# A minibinder on an Xre-like helix-turn-helix domain

The surface this binder covers is a largely hydrophobic stretch of helices, edged by loops and arginines, on an antitoxin Xre-like helix-turn-helix domain-containing protein from Gammaproteobacteria.

Target sequence: MTARTREQPDPAMVLSKAVLNAARQLTLRQDELGRVLGVHRSAITRLKKNLDLQPDSKQGELALLLIRAARALFALTGGDEDWIRHFMRSPNHLTDV

Starting binder, 65 residues: MSSEEAFISVLTRALALAFGLSEEEKKRLRKEFEEAVKNTGSYREAFEKAFKAAVKIREEKEKKQ

Predicted starting complex, target first:
Amino acid sequence: MTARTREQPDPAMVLSKAVLNAARQLTLRQDELGRVLGVHRSAITRLKKNLDLQPDSKQGELALLLIRAARALFALTGGDEDWIRHFMRSPNHLTDV
Amino acid sequence: MSSEEAFISVLTRALALAFGLSEEEKKRLRKEFEEAVKNTGSYREAFEKAFKAAVKIREEKEKKQ
């Protein structure tokens, strides 16, 4: 039975959900998110299952910055995910390296 | 390619798209982001500086018209 607590939610679960939502908003594939966080795409698969990204980790720090960028884009574009998706895919910068 | 380079590239692209920057303005923003990482040693401070630079570029482009 999932305990319903009025206390603070698990920070790792909150961060994990936020970074996955940010990646969706920025239309990042799993391999692109992996490159940003410095992990293989298989680690992203595990992240989706376990929701255990630690805020104090290097990956957690990078995730927080990605979340801030996504929120800035959301504020500026009014949350138009189709517009963001189009522009994020047109020049695939990561394939140039 | 390093995780640092990927991080800078992805976030520079996102900022340039969000602020409607030209290719030349995007290249300048990337250099400022890279310099900020080197000078501060902090991704957080560097991103904040890059974000503010993008805002300033957009404001100058609009010329308040």

At the start, the binder's first helix reaches from the target's Arg35 and Val36 to its Phe87 and Met88, while the third helix lies along the target from Leu62 to Ala72. Every structure and outcome here is computed, and none is confirmed by experiment.

All mutations are in the binder. Each variant is made from the running best, initially the starting design, and compared with it.

## Variant 1

Is the Met1→Gln variant predicted to bind the target more weakly than the running best, or more strongly? Probably neither; the two are computed to be roughly equal. Met1, at the binder's tip, has no lasting contact, and glutamine only grazes the target's Arg35. The binder shifts and its Phe7 leaves the target's Val36, at no apparent net cost. The mutation is not kept.

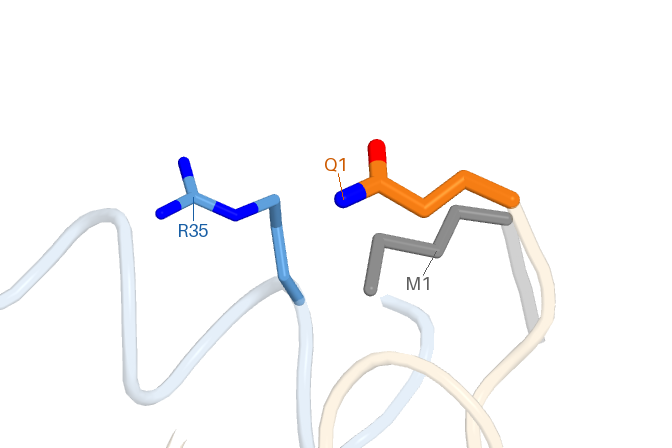
Met1→Gln near the target's Arg35, with the old binder laid onto the new pose; in close-ups the old side chain is gray, the new one orange and target residues blue. These views use one predicted model apiece and draw its polar contacts as dashes; the text follows the consensus of the predictions, so the two can differ.

## Variant 2

Would you expect Phe7→Leu + Arg30→Gln to destabilise the complex? No, its predicted stability stays about the same. Although the binder shifts, leucine rests against the target's Val36 and Leu65 just as phenylalanine does, suggesting that this hydrophobic patch needs no aromatic ring. Neither residue at position 30 holds a contact. The running best stands.

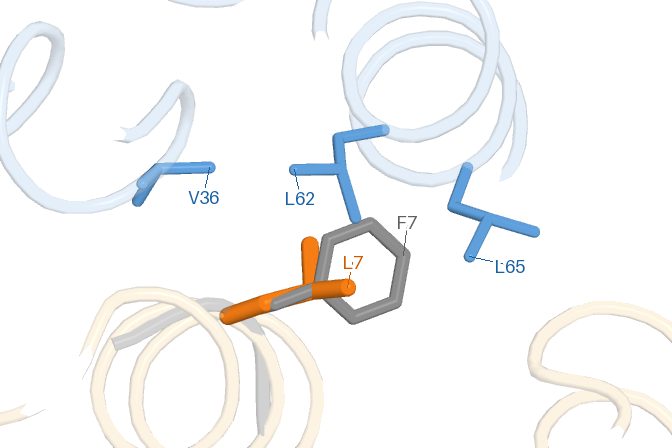
Phe7→Leu by the target's Val36, Leu62 and Leu65, with the old binder laid onto the new pose.

## Variant 3

In which direction does Arg58→Tyr push binding? Nowhere; predicted binding stays put. Neither side chain engages the target steadily. The binder resettles, bringing its Leu11 onto the target's Leu65 and Leu66 and its Phe47 onto Leu65, while its Phe7 loses the target's Val36. These exchanges bring no net gain, and Arg58 stays.

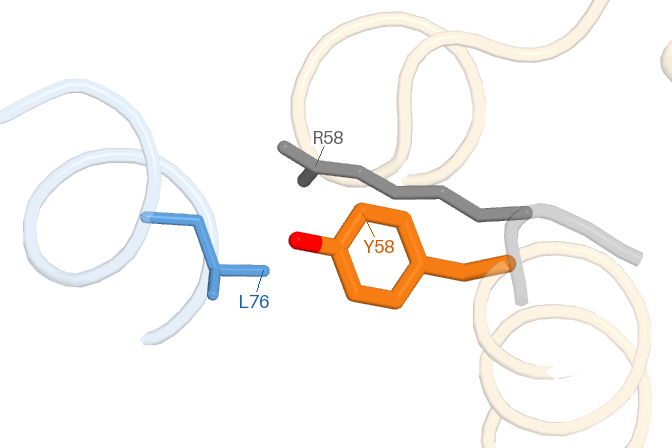
Arg58→Tyr with the target's Leu76.

## Variant 4

What does Glu48→Ser do to the interaction with the target? It is predicted to loosen it. Glu48 forms a salt bridge with the target's Arg68, which also lies close to the binder's like-charged Arg44. Short, neutral serine can neither make that bridge nor offset the repulsion, a plausible reason for the loss. The variant cannot be placed reliably on the target and is dropped.

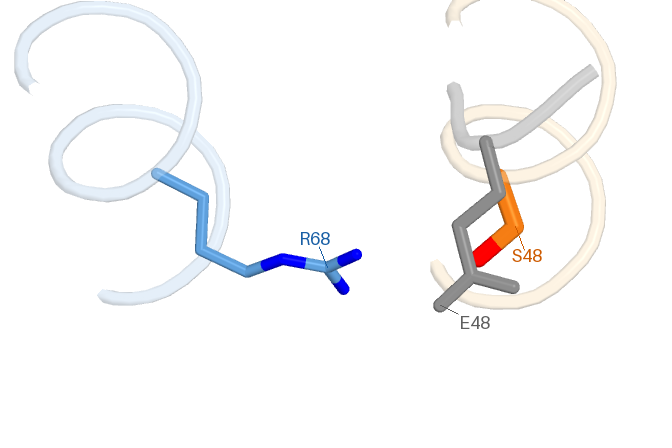
Glu48→Ser beside the target's Arg68.

## Variant 5

Would Arg13→Asp disrupt binding to the target? Yes, the prediction is that binding suffers. Arg13 only brushes the target's Leu28, Glu32 and Leu94, and with aspartate no dependable binding arrangement emerges. A short, negative side chain may be unwelcome near Glu32, though such light contacts leave the cause uncertain. Arg13 stays.

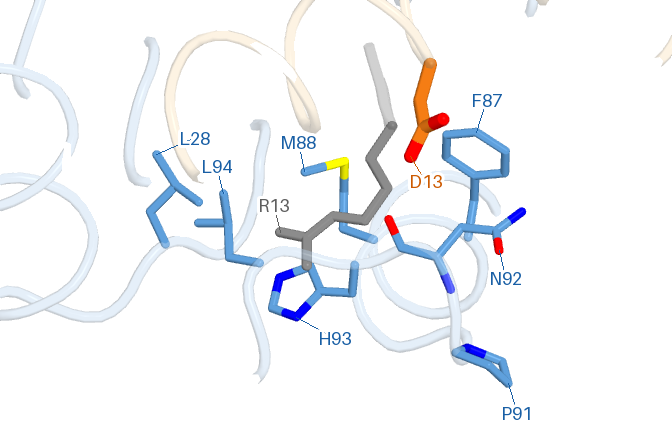
Arg13→Asp with the target's Leu28, Phe87, Met88 and Pro91 to Leu94.

## Variant 6

Does Ser3→His + Phe7→Met + Ala18→Phe + Arg58→Val compromise binding? Yes, binding is predicted to weaken. In the running best, Ser3 hydrogen-bonds to the backbone of the target's Arg35, and Phe7 covers the target's Val36 and Leu65. Ala18 just reaches the target's Leu73 and Trp83, while Arg58 holds no contact. The variant's position on the target is uncertain, and no single mutation can be blamed. All four are discarded.

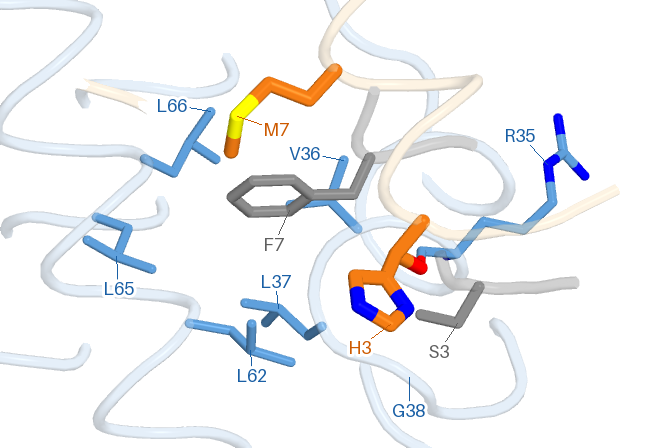
Phe7→Met and Ser3→His near the target's Arg35 to Gly38, Leu62, Leu65 and Leu66.

## Variant 7

Is the Ala6→Trp + Ala18→Phe variant expected to bind more weakly or more strongly? More weakly, according to the prediction. Ala6 sits against the target's Arg35, and Ala18 lies at the edge of its Leu73 and Trp83. Large rings in place of these methyl groups may hold the first helix off the surface, but there is no trustworthy model of the complex to show it. Ala18→Phe now appears in two losing variants, though never alone. Both alanines stay.

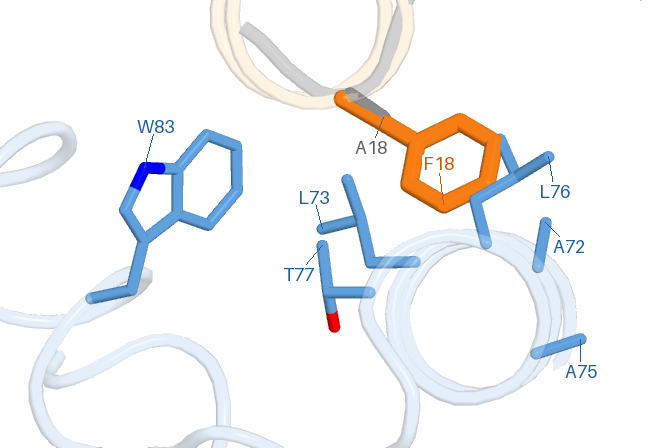
Ala18→Phe near the target's Leu73, Leu76 and Trp83, with the variant laid onto the earlier design's pose.

## Variant 8

Would you expect Ala18→Asp + Phe51→His to destabilise the complex? Yes, it is likely destabilised. Aspartate brings a charge to the spot beside the target's hydrophobic Leu73 and Trp83, and histidine replaces the nonpolar ring lying on the target's Ala72. Burying either polar group could be costly, but the variant finds no well-defined placement and the two effects cannot be separated. Neither is kept.

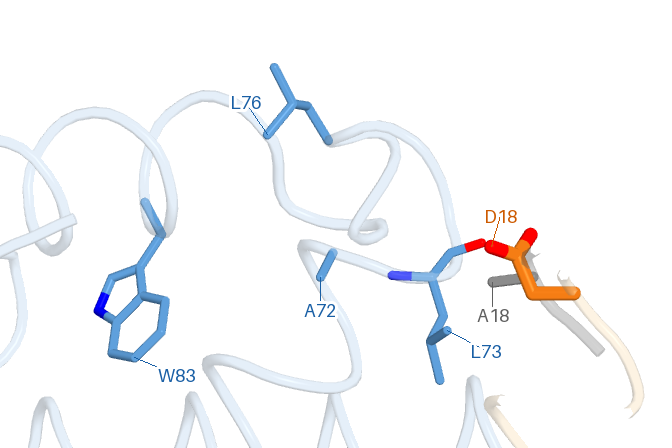
Ala18→Asp with the target's Ala72, Leu73, Leu76 and Trp83.

## Variant 9

Which way does Arg13→Lys + Leu21→Phe push binding? Neither way, as modelled. The binder shifts, and position 13 trades glancing contacts with the target's Leu28, Glu32 and Leu94 for equally light ones with its Phe87 and Leu94 to Asp96. Unlike aspartate, lysine preserves a long, positive side chain, which may be why it is tolerated. Position 21 stays clear of the target. The running best is unchanged.

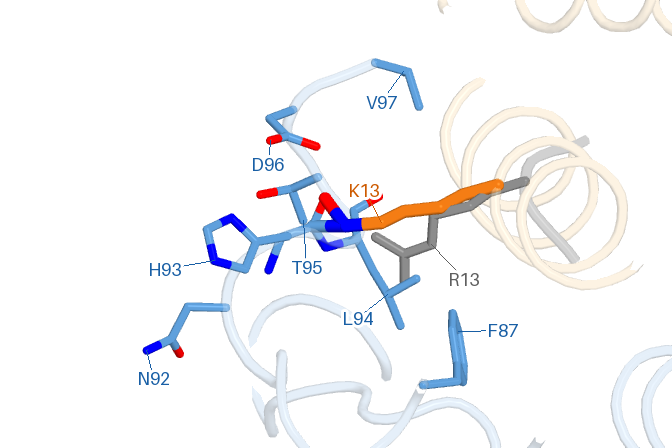
Arg13→Lys with the target's Phe87 and Asn92 to Val97.

## Variant 10

What does Ala6→Glu + Phe7→Thr + Arg30→Thr + Arg44→Tyr do to the interaction? Nothing notable; it is predicted to hold. Glu6 keeps alanine's contact with the target's Arg35. Thr7 gives up the target's Val36 and Leu65, instead meeting Leu62 and hydrogen-bonding to the Arg35 backbone. Tyr44 removes the charge repulsion with the target's Arg68 but has only a light hold on its Leu65, and position 30 remains free.

As the binder shifts, its Leu11 and Phe47 reach the target's Leu65, and its Arg58 reaches the target's Leu76. Gains and losses seem to cancel, and nothing is carried forward.

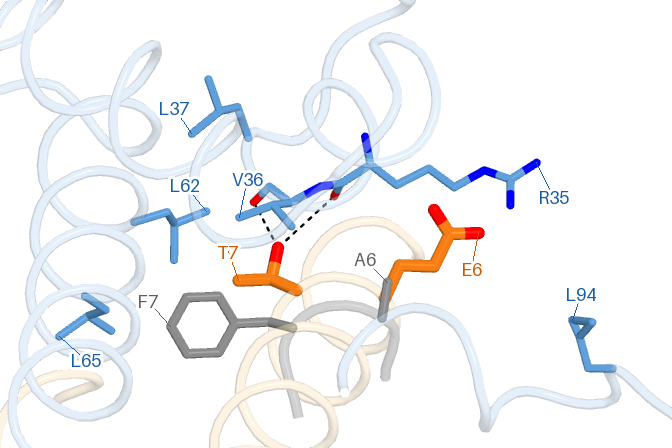
Phe7→Thr and Ala6→Glu near the target's Arg35, Val36, Leu62 and Leu65.

## Variant 11

Would Ala14→Asn disrupt binding? Yes, it is predicted to. Ala14 points toward the target's Leu73 and Met88, making only faint contact. An amide there would probably shed water without finding good hydrogen-bond partners among those nonpolar side chains. The variant's binding mode is unresolved, and it is set aside.

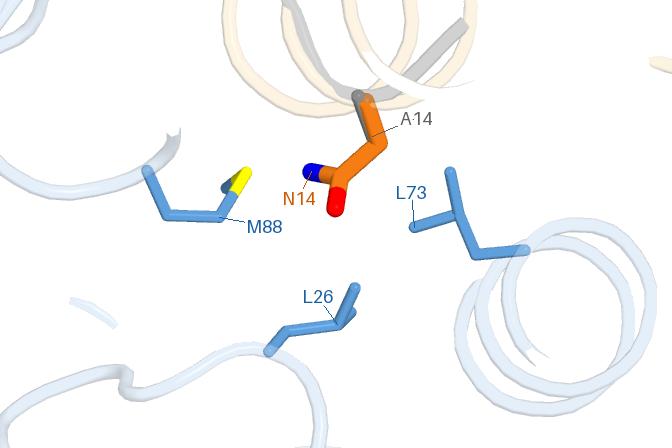
Ala14→Asn near the target's Leu26, Leu73 and Met88, with the variant laid onto the earlier design's pose.

## Variant 12

Does Phe51→Tyr compromise binding? No, predicted binding is intact and about the same. Tyrosine keeps a ring on the target's Ala72. The binder shifts, its Ser3 gaining a hydrogen bond to the backbone of the target's Gly38 and its Leu11 meeting the target's Leu65 and Leu66. The added contacts yield no clear benefit, so Phe51 stays.

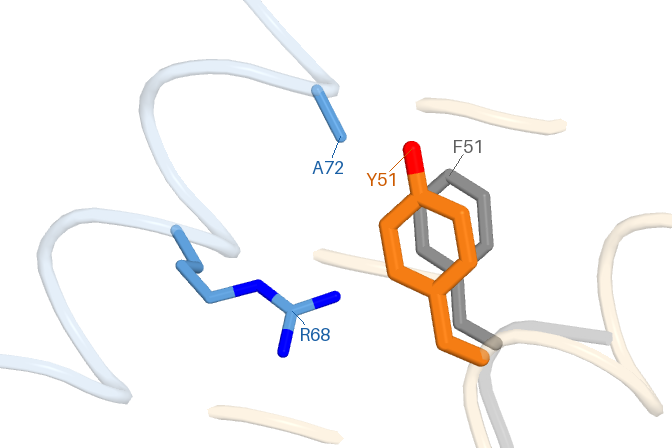
Phe51→Tyr with the target's Arg68 and Ala72.

## Variant 13

Is the Ser3→Gln variant predicted to bind more weakly or more strongly? Far more strongly, as modelled. Serine hydrogen-bonds to the backbone of the target's Arg35, whereas the longer glutamine bonds to the backbone of Val36 and lies against Gly38. The binder moves: its Leu11 settles on the target's Leu65 and Leu66, its Phe47 reaches Leu65, and its Phe7 leaves Val36.

The same exchanges bring no gain in variant 3, so the likelier explanation is glutamine itself, anchoring the start of the helix to exposed target backbone. This becomes the running best.

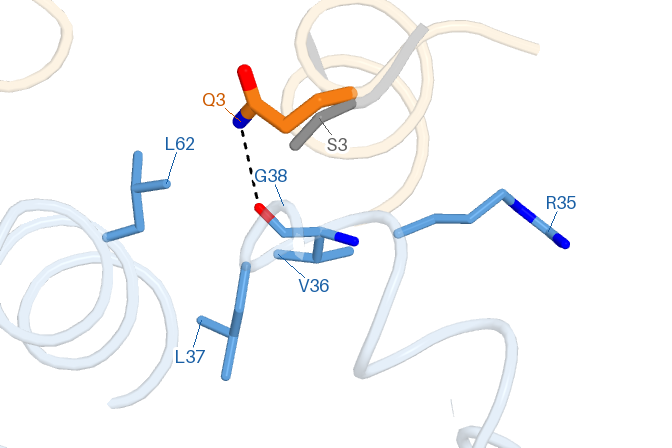
Ser3→Gln by the target's Arg35 to Gly38 and Leu62, with the old binder laid onto the new pose.

## Variant 14

Would you expect Leu17→Met to destabilise the complex? Yes, it is computed to be less stable. In the running best, Leu17 only skims the target's Leu73 and Thr77, while methionine presses against its Leu73, Phe87 and Met88. That looks like a fuller hydrophobic fit, so the contacts do not explain the loss. This variant is not kept.

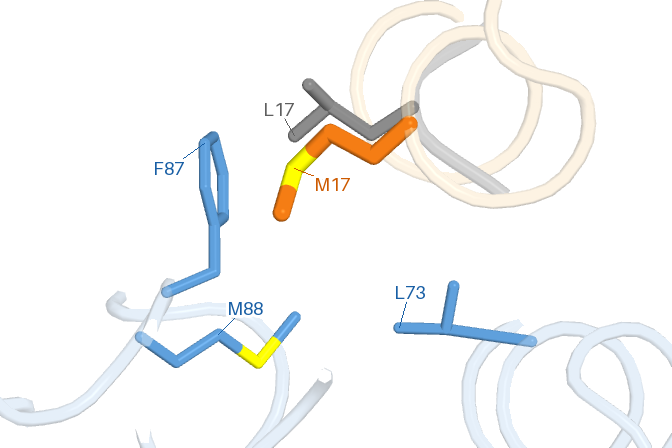
Leu17→Met with the target's Leu73, Phe87 and Met88.

## Variant 15

In which direction does Leu15→Phe push binding? Upward, in the prediction. Leu15 has no steady partner, but phenylalanine reaches the target's Ala69, whose small side chain plausibly leaves room for a ring. The binder's Leu11 also moves onto Ala69, away from the target's Leu65 and Leu66, and the binder's Phe51 leaves the target's Ala72. Covering Ala69 seems to outweigh those losses, and Phe15 joins Gln3 in the running best.

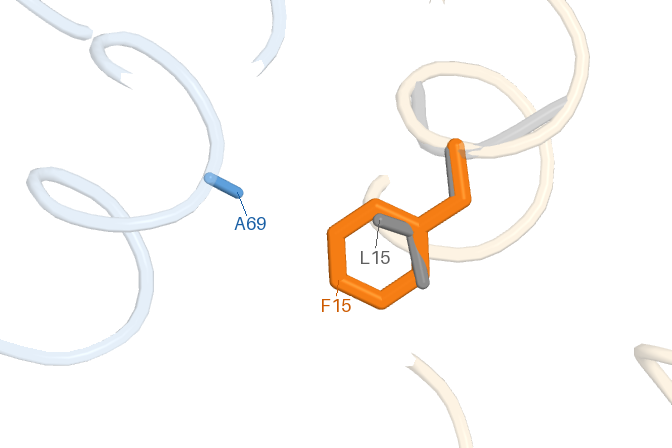
Leu15→Phe at the target's Ala69, with the old binder laid onto the new pose.

## Variant 16

What does Arg13→Lys + Lys61→Ala do to the interaction? It is predicted to tighten it. Arg13 has no stable contact at this stage, whereas lysine lies along the target's Met88 and hydrogen-bonds to its backbone. The binder's Met1 also meets the target's Val97, while position 61 stays unengaged.

Lysine's hydrocarbon stem and polar tip suit such a site, but it is not tested alone, and the pair containing it in variant 9 is neutral. Credit therefore goes to both mutations together, and both are carried forward.

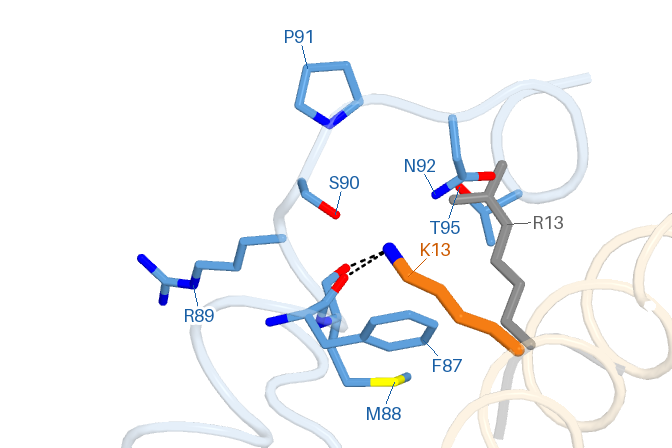
Arg13→Lys with the target's Phe87 to Asn92 and Thr95.

## Variant 17

Would Ala14→Ile + Leu17→Met + Lys26→Met + Val55→Ile disrupt binding? No, predicted binding improves. Where Ala14 only approaches the target's Leu26, Leu73 and Met88, isoleucine nestles against its Leu26, Ala69 and Leu73. Met17 meets the same target residues that Leu17 has by now acquired: Leu73, Trp83, Ile84, Phe87 and Met88. The binder's Met26 grazes the target's Phe87 and Asn92, much as lysine grazes Asn92, and position 55 stays free. The binder's Leu11 and Ala18 lose the target's Ala69 and Leu76, respectively.

Hydrophobic filling at position 14 is an attractive explanation, consistent with the loss seen with asparagine, but it is not isolated. Leu17→Met, unfavorable alone earlier, may simply be carried along. All four enter the running best.

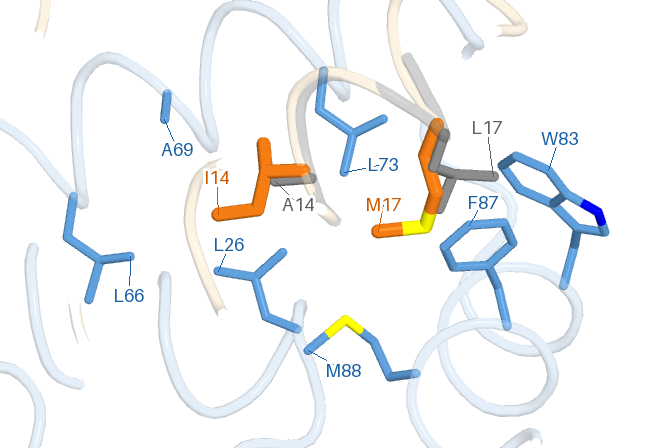
Leu17→Met and Ala14→Ile among the target's Leu26, Ala69, Leu73, Trp83, Phe87 and Met88.

## Variant 18

Does Ile8→Leu compromise binding? No, the modelled binding is essentially unchanged. Neither side chain makes lasting contact with the target, so swapping these similar hydrophobic residues probably leaves the interface alone. Ile8 stays.

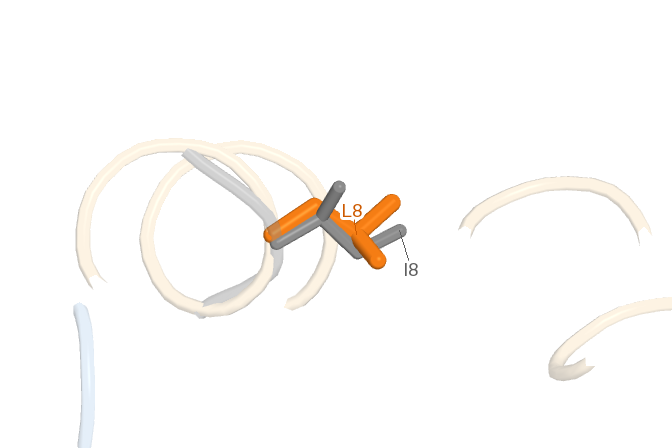
Ile8→Leu, with no target residue close enough to be drawn.

## Variant 19

Is the Gln3→Ser + Lys13→Arg + Met17→Leu + Met26→Lys variant expected to bind more weakly or more strongly? More weakly, by prediction. Each mutation restores a starting residue. Ser3 hydrogen-bonds to the target's backbone at Arg35 and Gly38, replacing glutamine's bond to Val36 and its snug fit on Gly38. Arg13 keeps the target's Met88 but exchanges Phe87 for His93. Leu17 retains methionine's partners, Lys26 loses its slight contacts, and the binder's Ala6 leaves the target's Val36.

Losing Gln3 is a reasonable suspect given variant 13, though the four effects cannot be separated. The running best stands.

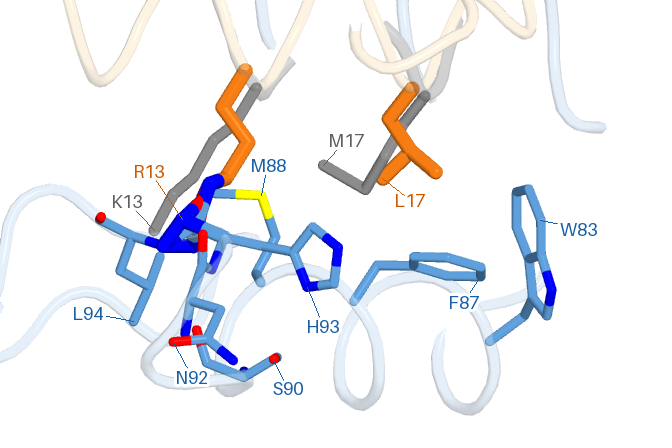
Met17→Leu and Lys13→Arg near the target's Trp83, Phe87, Met88 and Asn92 to Leu94.

## What does this target want from a binder?

The best design overall is variant 17, which carries Ser3→Gln + Arg13→Lys + Ala14→Ile + Leu15→Phe + Leu17→Met + Lys26→Met + Val55→Ile + Lys61→Ala. It is predicted to bind far better than the start, with a confidently modelled interface.

Final binder: MSQEEAFISVLTKIFAMAFGLSEEEMKRLRKEFEEAVKNTGSYREAFEKAFKAAIKIREEAEKKQ

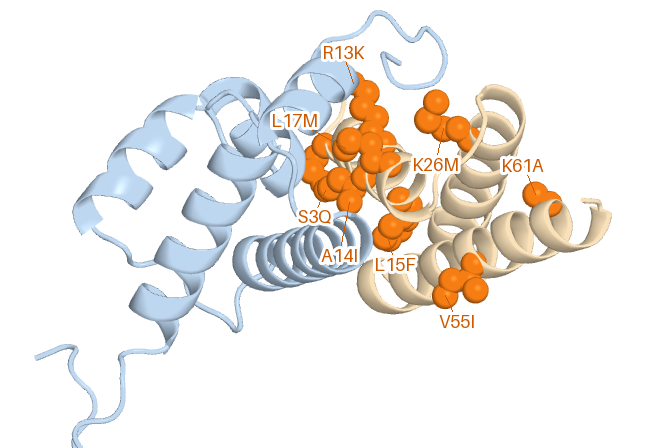
The whole final complex, with the target pale blue, the binder pale orange and side chains that differ from the start as orange spheres.

The predictions favor a first helix with polar anchors and a hydrophobic face. The best-supported choices are glutamine at binder position 3, bonding to the backbone of the target's Val36, and phenylalanine at 15, covering its Ala69. With less direct evidence, they favor a long, positive side chain at 13 beside the target's Phe87 and Met88, and isoleucine at 14 against its Leu26, Ala69 and Leu73. Position 17 suits a hydrophobic side chain in the target's cluster of Leu73, Trp83, Ile84, Phe87 and Met88, with no demonstrated advantage for methionine over leucine.

The binder's Ala6, Phe7, Val10, Leu11, Ala18 and Phe19 extend that nonpolar face, although position 7 accepts substitutes in the starting design. Its Tyr43 and Phe47 add packing from the third helix, and its Arg30 bonds to the backbone of the target's Leu94.

The predictions disfavor aspartate at binder position 13, asparagine at 14 and serine in place of Glu48, although that salt bridge is not among the final design's steady contacts. Every variant that replaces Ala18 with a bulky or charged residue also loses, always alongside other mutations, so keeping it small and nonpolar is the cautious choice.